The target is subunit N of NAD(P)H-quinone oxidoreductase from Prochlorococcus marinus. Its site combines an exposed strand edge, a helical face and several loops, with hydrophobic patches bordered by charged side chains.

Target sequence: MPLLLTGKKFHNDLKTNKCLAIFAPLEGGYETRLLRRMRAKGFKTFITSARGLGDPEVFLLKLHGVRPPHLGHQSVGRNGALGEVQQVIPQASELFNENDKNKLLWLLEGQVLSQSELESLIEICTKDNKLTIVVEMGGSRKLEWKSLSNYILDEFEN

Starting minibinder, 68 residues: QNVYKLGENTYLFEYNVEFEGETITVYAIVERDDDDDGDTYRLEFYFDKQVPGIVRLLIMVQFVLLVN

The binder's fourth strand pairs with target Thr45 and Ile47, while its helix lies against target Leu121, Ile124 and Phe46. All structures here, and all judgments of whether binding rises, falls or holds, are computed rather than measured. Each mutant is built on the current lead, the best design so far.

## Mutant 1

Tyr15Phe + Arg42Tyr + Leu66Gln has essentially no predicted effect on binding. On the pairing strand, Tyr42 rests against target Ile47, which the arginine only grazes. Binder position 15 makes no lasting contact with either side chain, and Gln66 gives up a marginal one with target Lys103. The added packing brings no net gain, so the starting design stays the current lead.

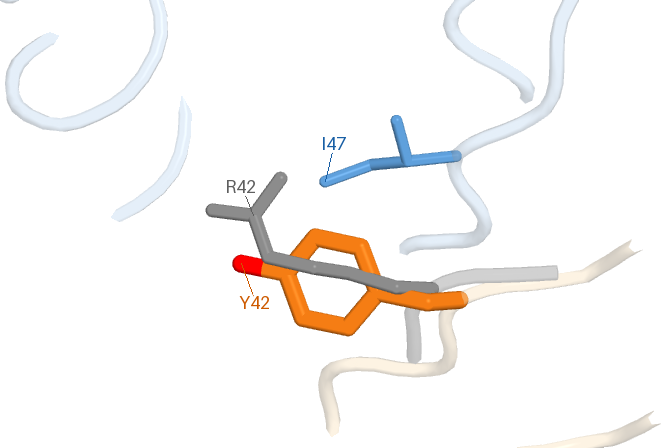
Arg42Tyr beside target Ile47, with the old side chain gray, the new one orange and the target blue. The close-ups each come from a single predicted structure, whose polar contacts are dashed; the text follows the consensus of the predictions, so the two can differ.

## Mutant 2

Engineered into the current lead, Val3Lys + Tyr46Val + Arg56Leu loosens predicted binding. Lys3 meets target Leu95 in place of valine's backbone pairing with target Val88, and the binder shifts. Val46 keeps tyrosine's target partners, Leu53, Pro56 and Phe59, but probably covers this hydrophobic patch less fully. Leu56 adds contact with target Arg51. The set is dropped with no single cause established.

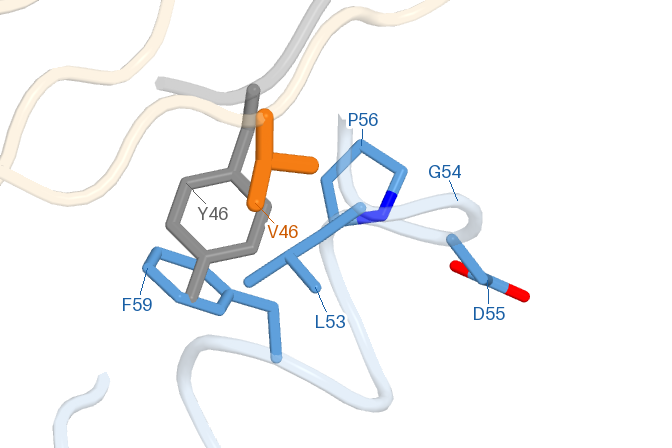
Tyr46Val with target Leu53, Pro56 and Phe59.

## Mutant 3

Tyr11Thr + Asp48His + Asn68Val yields a binder expected to grip less firmly than the current lead. Binder Tyr11 spans target Val88, Gln91 and Leu95, whereas the small threonine meets only Phe96. That loss may outweigh the new packing of terminal Val68 against target Phe46 and Phe96. Binder loop position 48 remains peripheral. None of these mutations is kept.

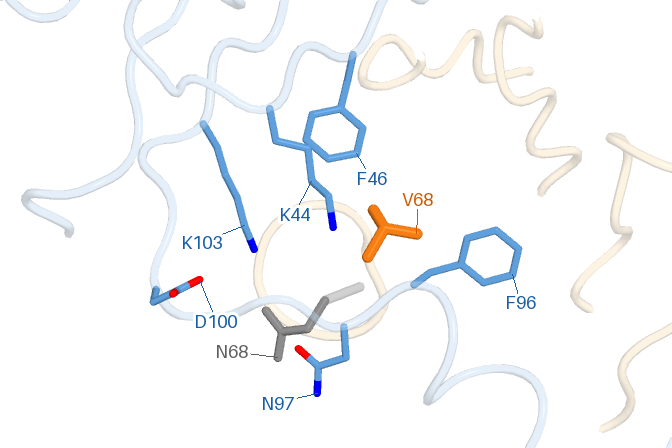
Asn68Val with target Lys44, Phe46 and Phe96.

## Mutant 4

The prediction is that Asp39Asn + Gln62Leu + Val64Ala weakens binding greatly. On the pairing strand, neutral Asn39 loses the salt bridge to target Lys101 and part of the backbone bonding to target Thr45. In the helix, Ala64 still touches target Phe46 but loses the backbone hydrogen bond to Lys103, and Leu62 finds no stable partner. The binder moves, perhaps because strand and helix loosen together, and the set is discarded.

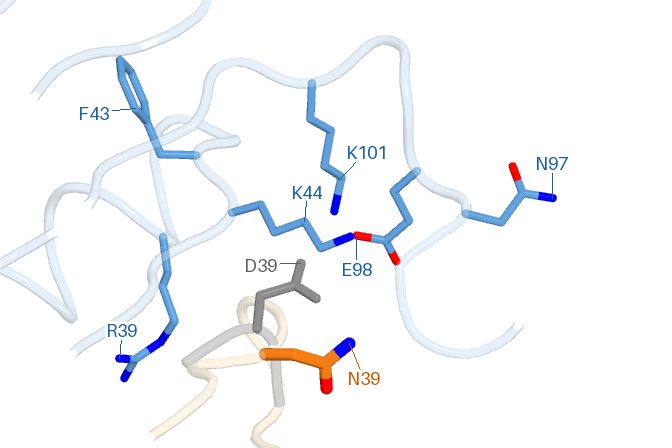
Asp39Asn with target Lys44, Glu98 and Lys101.

## Mutant 5

With Glu14Phe + Asp36Gln + Leu65Ile, the modelled binder holds the target more firmly. On the second strand, Glu14 has no regular partner, but Phe14 lies against target loop residues Pro69 and Leu71. Binder Tyr4, Leu12 and Asn16 also gain contact with that loop. Gln36 remains marginal, and Ile65 repeats leucine's contacts with target Lys103 and Leu131. An aromatic ring on a nonpolar loop is the likeliest explanation, and this mutant becomes the current lead.

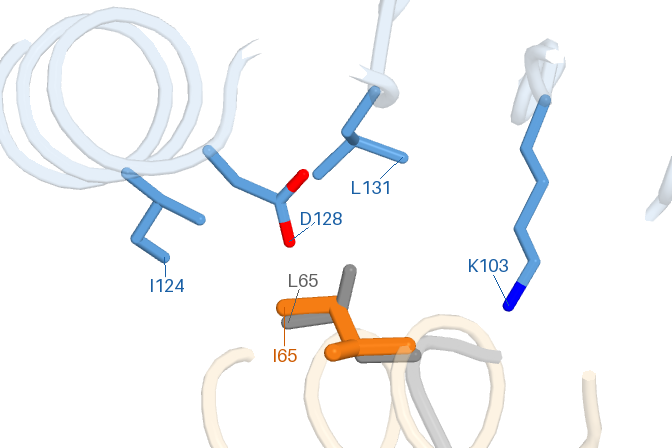
Leu65Ile with target Lys103, Ile124, Asp128 and Leu131.

## Mutant 6

Given Asp37Tyr + Asp39Tyr + Ile65Asp, binding is expected to diminish. At the helix end, Asp65 forms a salt bridge with target Lys103, but it abandons target Leu131 and brings a negative charge close to target Asp128, probably a poor exchange. Tyr37 trades a salt bridge with target Arg36 for broader packing, and Tyr39 only skims the surface. The current lead stands.

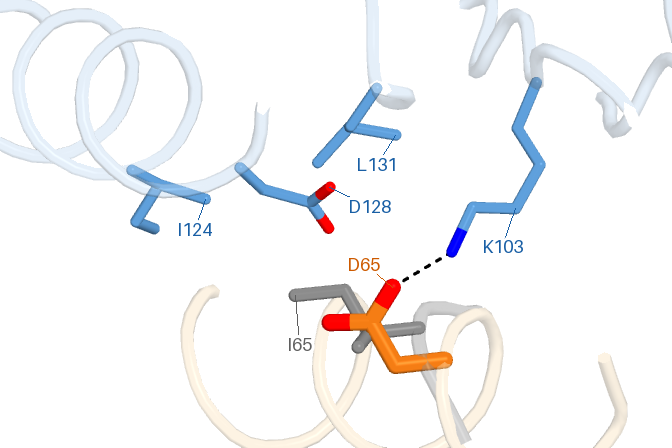
Ile65Asp with target Lys103, Asp128 and Leu131.

## Mutant 7

For Ile29Leu + Glu44Lys + Ile65Leu, predicted binding stays about level. On the third strand, Leu29 contacts target Leu63 instead of Leu60 and His64. Lys44 stays against target Leu53 but lacks glutamate's hydrogen bond to His64. Leu65 makes the same contacts as isoleucine, suggesting that either aliphatic side chain suits the helix end. The mutations are not carried forward.

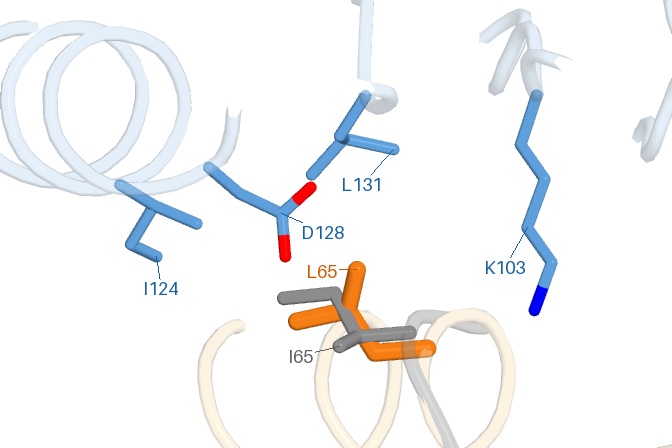
Ile65Leu with target Lys103, Ile124 and Leu131.

## Mutant 8

Introduced into the current lead, Gln36Asp + Tyr41Ile + Leu66Ser tightens predicted binding slightly. The restored loop residue Asp36 forms a salt bridge and a backbone hydrogen bond with target Arg39, which may supply the gain. Ile41 loses tyrosine's hydrogen bond to the target Leu95 backbone, but preserves both the strand pairing and the packing against target Phe46 and Phe96. Ser66 remains peripheral. This mutant becomes the current lead.

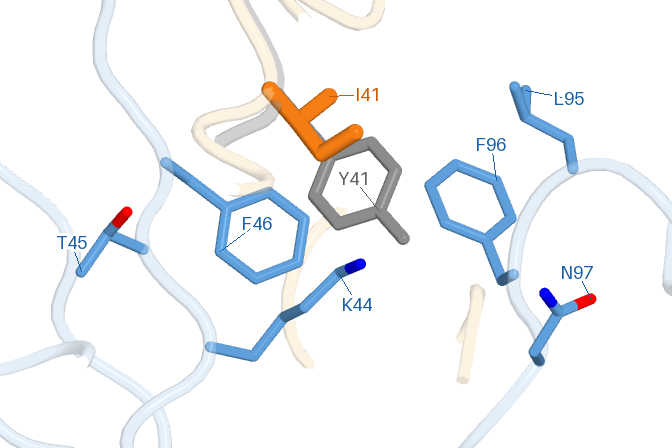
Tyr41Ile with target Thr45, Phe46, Leu95 and Phe96.

## Mutant 9

Arg42Tyr + Ile54Pro + Val61Ala gives a binder predicted to grip about as firmly as the current lead. At the start of the helix, Pro54 still touches target Glu117. However, it has no amide hydrogen to donate, and the backbone bond to that residue disappears. Tyr42 and Ala61 retain contact with target Ile47 and Ile124, respectively. The set appears tolerated but is not adopted.

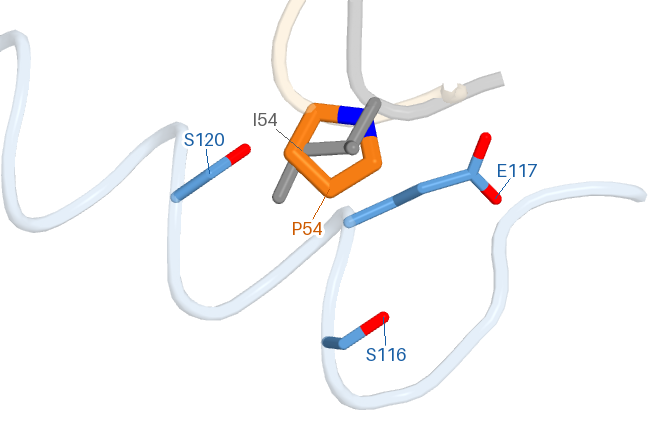
Ile54Pro with target Ser116, Glu117 and Ser120.

## Mutant 10

Phe14Glu + Tyr15Phe + Asn68Gln is expected to weaken binding. Glu14 only brushes target Pro69, binder Tyr4 also leaves that proline, and the binder shifts. Phe15 gains target Val88 and Ile89, and Gln68 hydrogen-bonds to target Asn99, yet these additions apparently cannot make up for the ring at position 14. The current lead is retained.

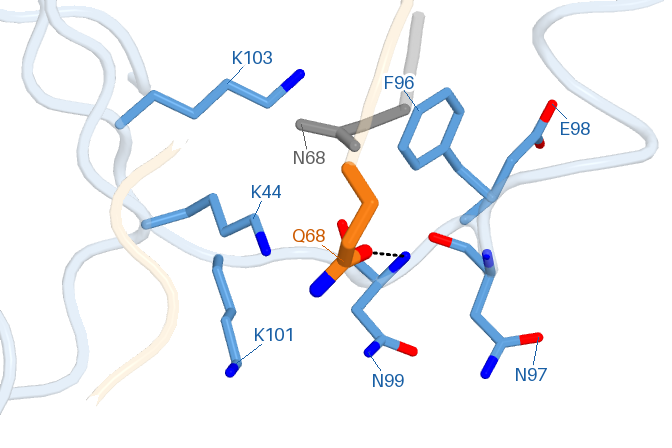
Asn68Gln with target Lys44, Phe96, Asn97 and Asn99.

## Mutant 11

With Asn2Leu + Val30Ile + Ile41Trp, the binder is predicted to hold the target far less firmly. Trp41 keeps the strand pairing and adds target Leu95, Ile30 stays on target Phe96, and Leu2 hardly reaches the target. Elsewhere, binder Phe14 and Tyr27 lose their packing against target Pro69. Larger side chains may crowd the area around target Phe96, though the local contacts do not explain so large a drop. The set is rejected.

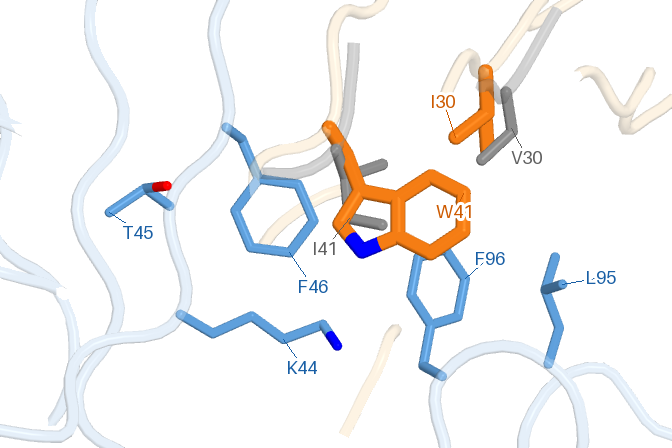
Ile41Trp + Val30Ile with target Phe46, Leu95 and Phe96.

## Mutant 12

Given Phe14Glu + Tyr15Phe + Ile54Leu, the expectation is reduced binding. Glu14 hydrogen-bonds to target His70 instead of covering Pro69, Phe15 meets target Val88, Ile89 and Pro90, and the binder again moves. Leu54 keeps the contacts with target Glu117 but loses Ser120. The mutations shared with mutant 10 are the probable cause, although neither is tested alone. Nothing is carried forward.

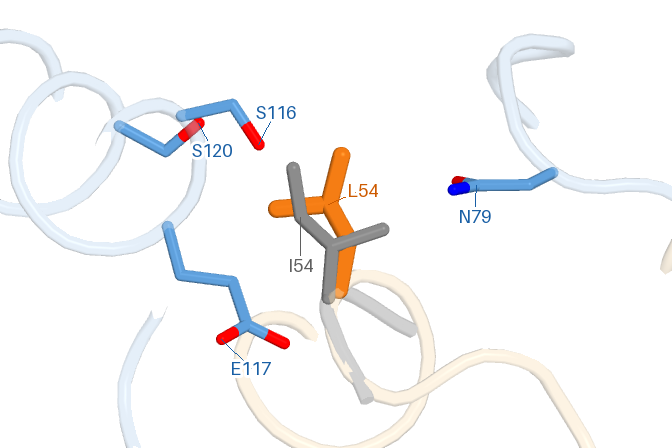
Ile54Leu with target Ser116, Glu117 and Ser120.

## Mutant 13

For Glu31Arg + Asp39Tyr + Ile65Leu, predicted binding moves upward. Binder Asp39 is only loosely engaged in the current lead, whereas Tyr39 lies against target Glu98 and hydrogen-bonds to it. Arg31 has no persistent target contact, and Leu65 preserves those of isoleucine. Tyr39 is thus the plausible contributor, though its value seems to depend on context, since it misses Glu98 in mutant 6. This mutant becomes the current lead.

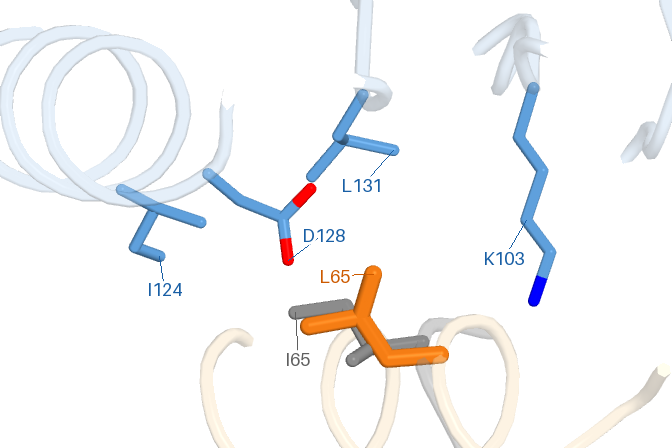
Ile65Leu with target Lys103, Asp128 and Leu131.

## Mutant 14

Built into the current lead, Phe45Ile + Ile54Asn + Met60Lys loosens computed binding. Polar Asn54 loses isoleucine's packing against target Ser116 and Glu117, possibly unsettling the start of the helix. Lys60 gains a hydrogen bond to the target Ser49 backbone, and position 45 stays marginal. Binder Val30 and Ile41 also come away from target Phe96. The set is dropped.

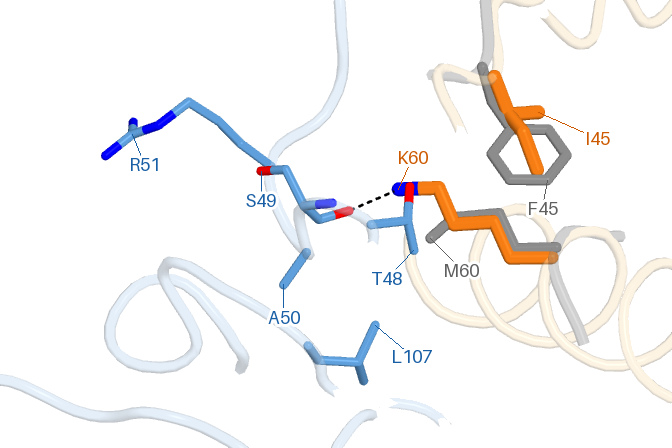
Met60Lys + Phe45Ile with target Thr48, Ser49 and Leu107.

## Mutant 15

Tyr4Trp + Leu58Phe + Met60Ser yields a binder with a weaker predicted grip than the current lead. Trp4 stays on target Pro69, Phe58 reaches target Ser120 as well as Ile124, and Ser60 loses methionine's faint contacts. The binder shifts, and its Val30 and Ile41 again leave target Phe96, which may matter more than the local changes. The mutations are not kept.

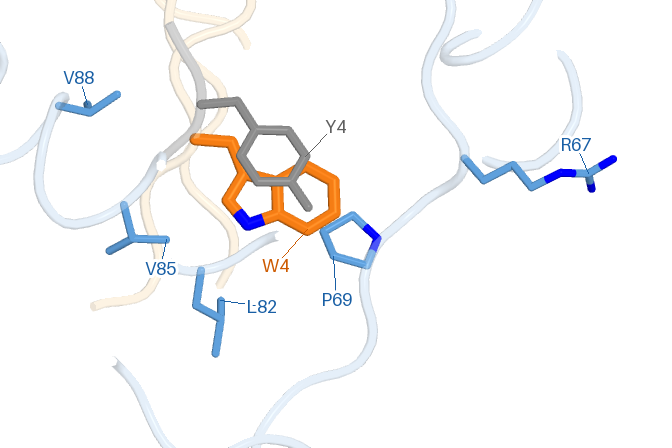
Tyr4Trp with target Arg67, Pro69 and Val88.

## The resulting design

Mutant 13 is the best overall, with predicted binding far better than the start and a confidently modelled interface. Its net changes are Glu14Phe + Glu31Arg + Asp39Tyr + Tyr41Ile + Leu66Ser.

Final sequence: QNVYKLGENTYLFFYNVEFEGETITVYAIVRRDDDDDGYTIRLEFYFDKQVPGIVRLLIMVQFVLSVN

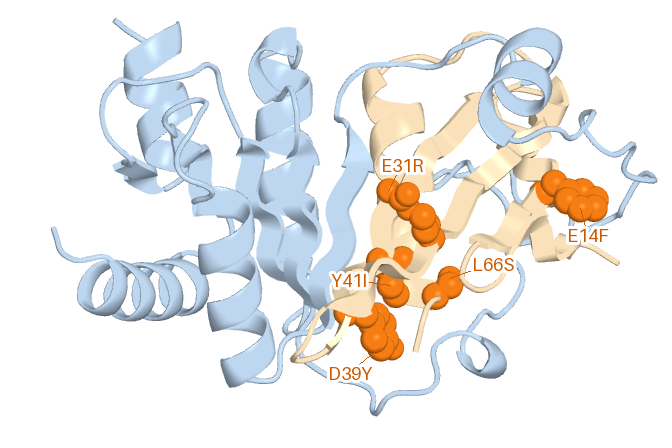
The final complex, with the target pale blue, the binder pale orange and side chains that differ from the start as orange spheres.

## What the target wants

The predictions favor a binder strand whose positions 41 and 43 pair with target Thr45 and Ile47. Hydrophobic side chains at binder positions 30, 41, 43, 64 and 67 cover target Phe46 and Phe96, and aromatic rings at 4, 14 and 27 gather around target Pro69. Binder Tyr46 covers target Pro56 and Phe59, while aliphatic residues at 54, 57, 58 and 65 seat the helix. At the rim, the favored designs place acidic residues at binder positions 35 to 37 near target Arg36 and Arg39, and the best has Tyr39 against target Glu98.

The predictions disfavor sets that put glutamate at binder position 14, aspartate at 65 or asparagine at 54. They also disfavor sets that shrink Tyr11, Tyr46 or Val64, or that bring tryptophan to 4 or 41. Because the mutations come in groups, each preference is an inference, but added contacts repeatedly fail to improve predicted binding when existing hydrophobic packing is lost.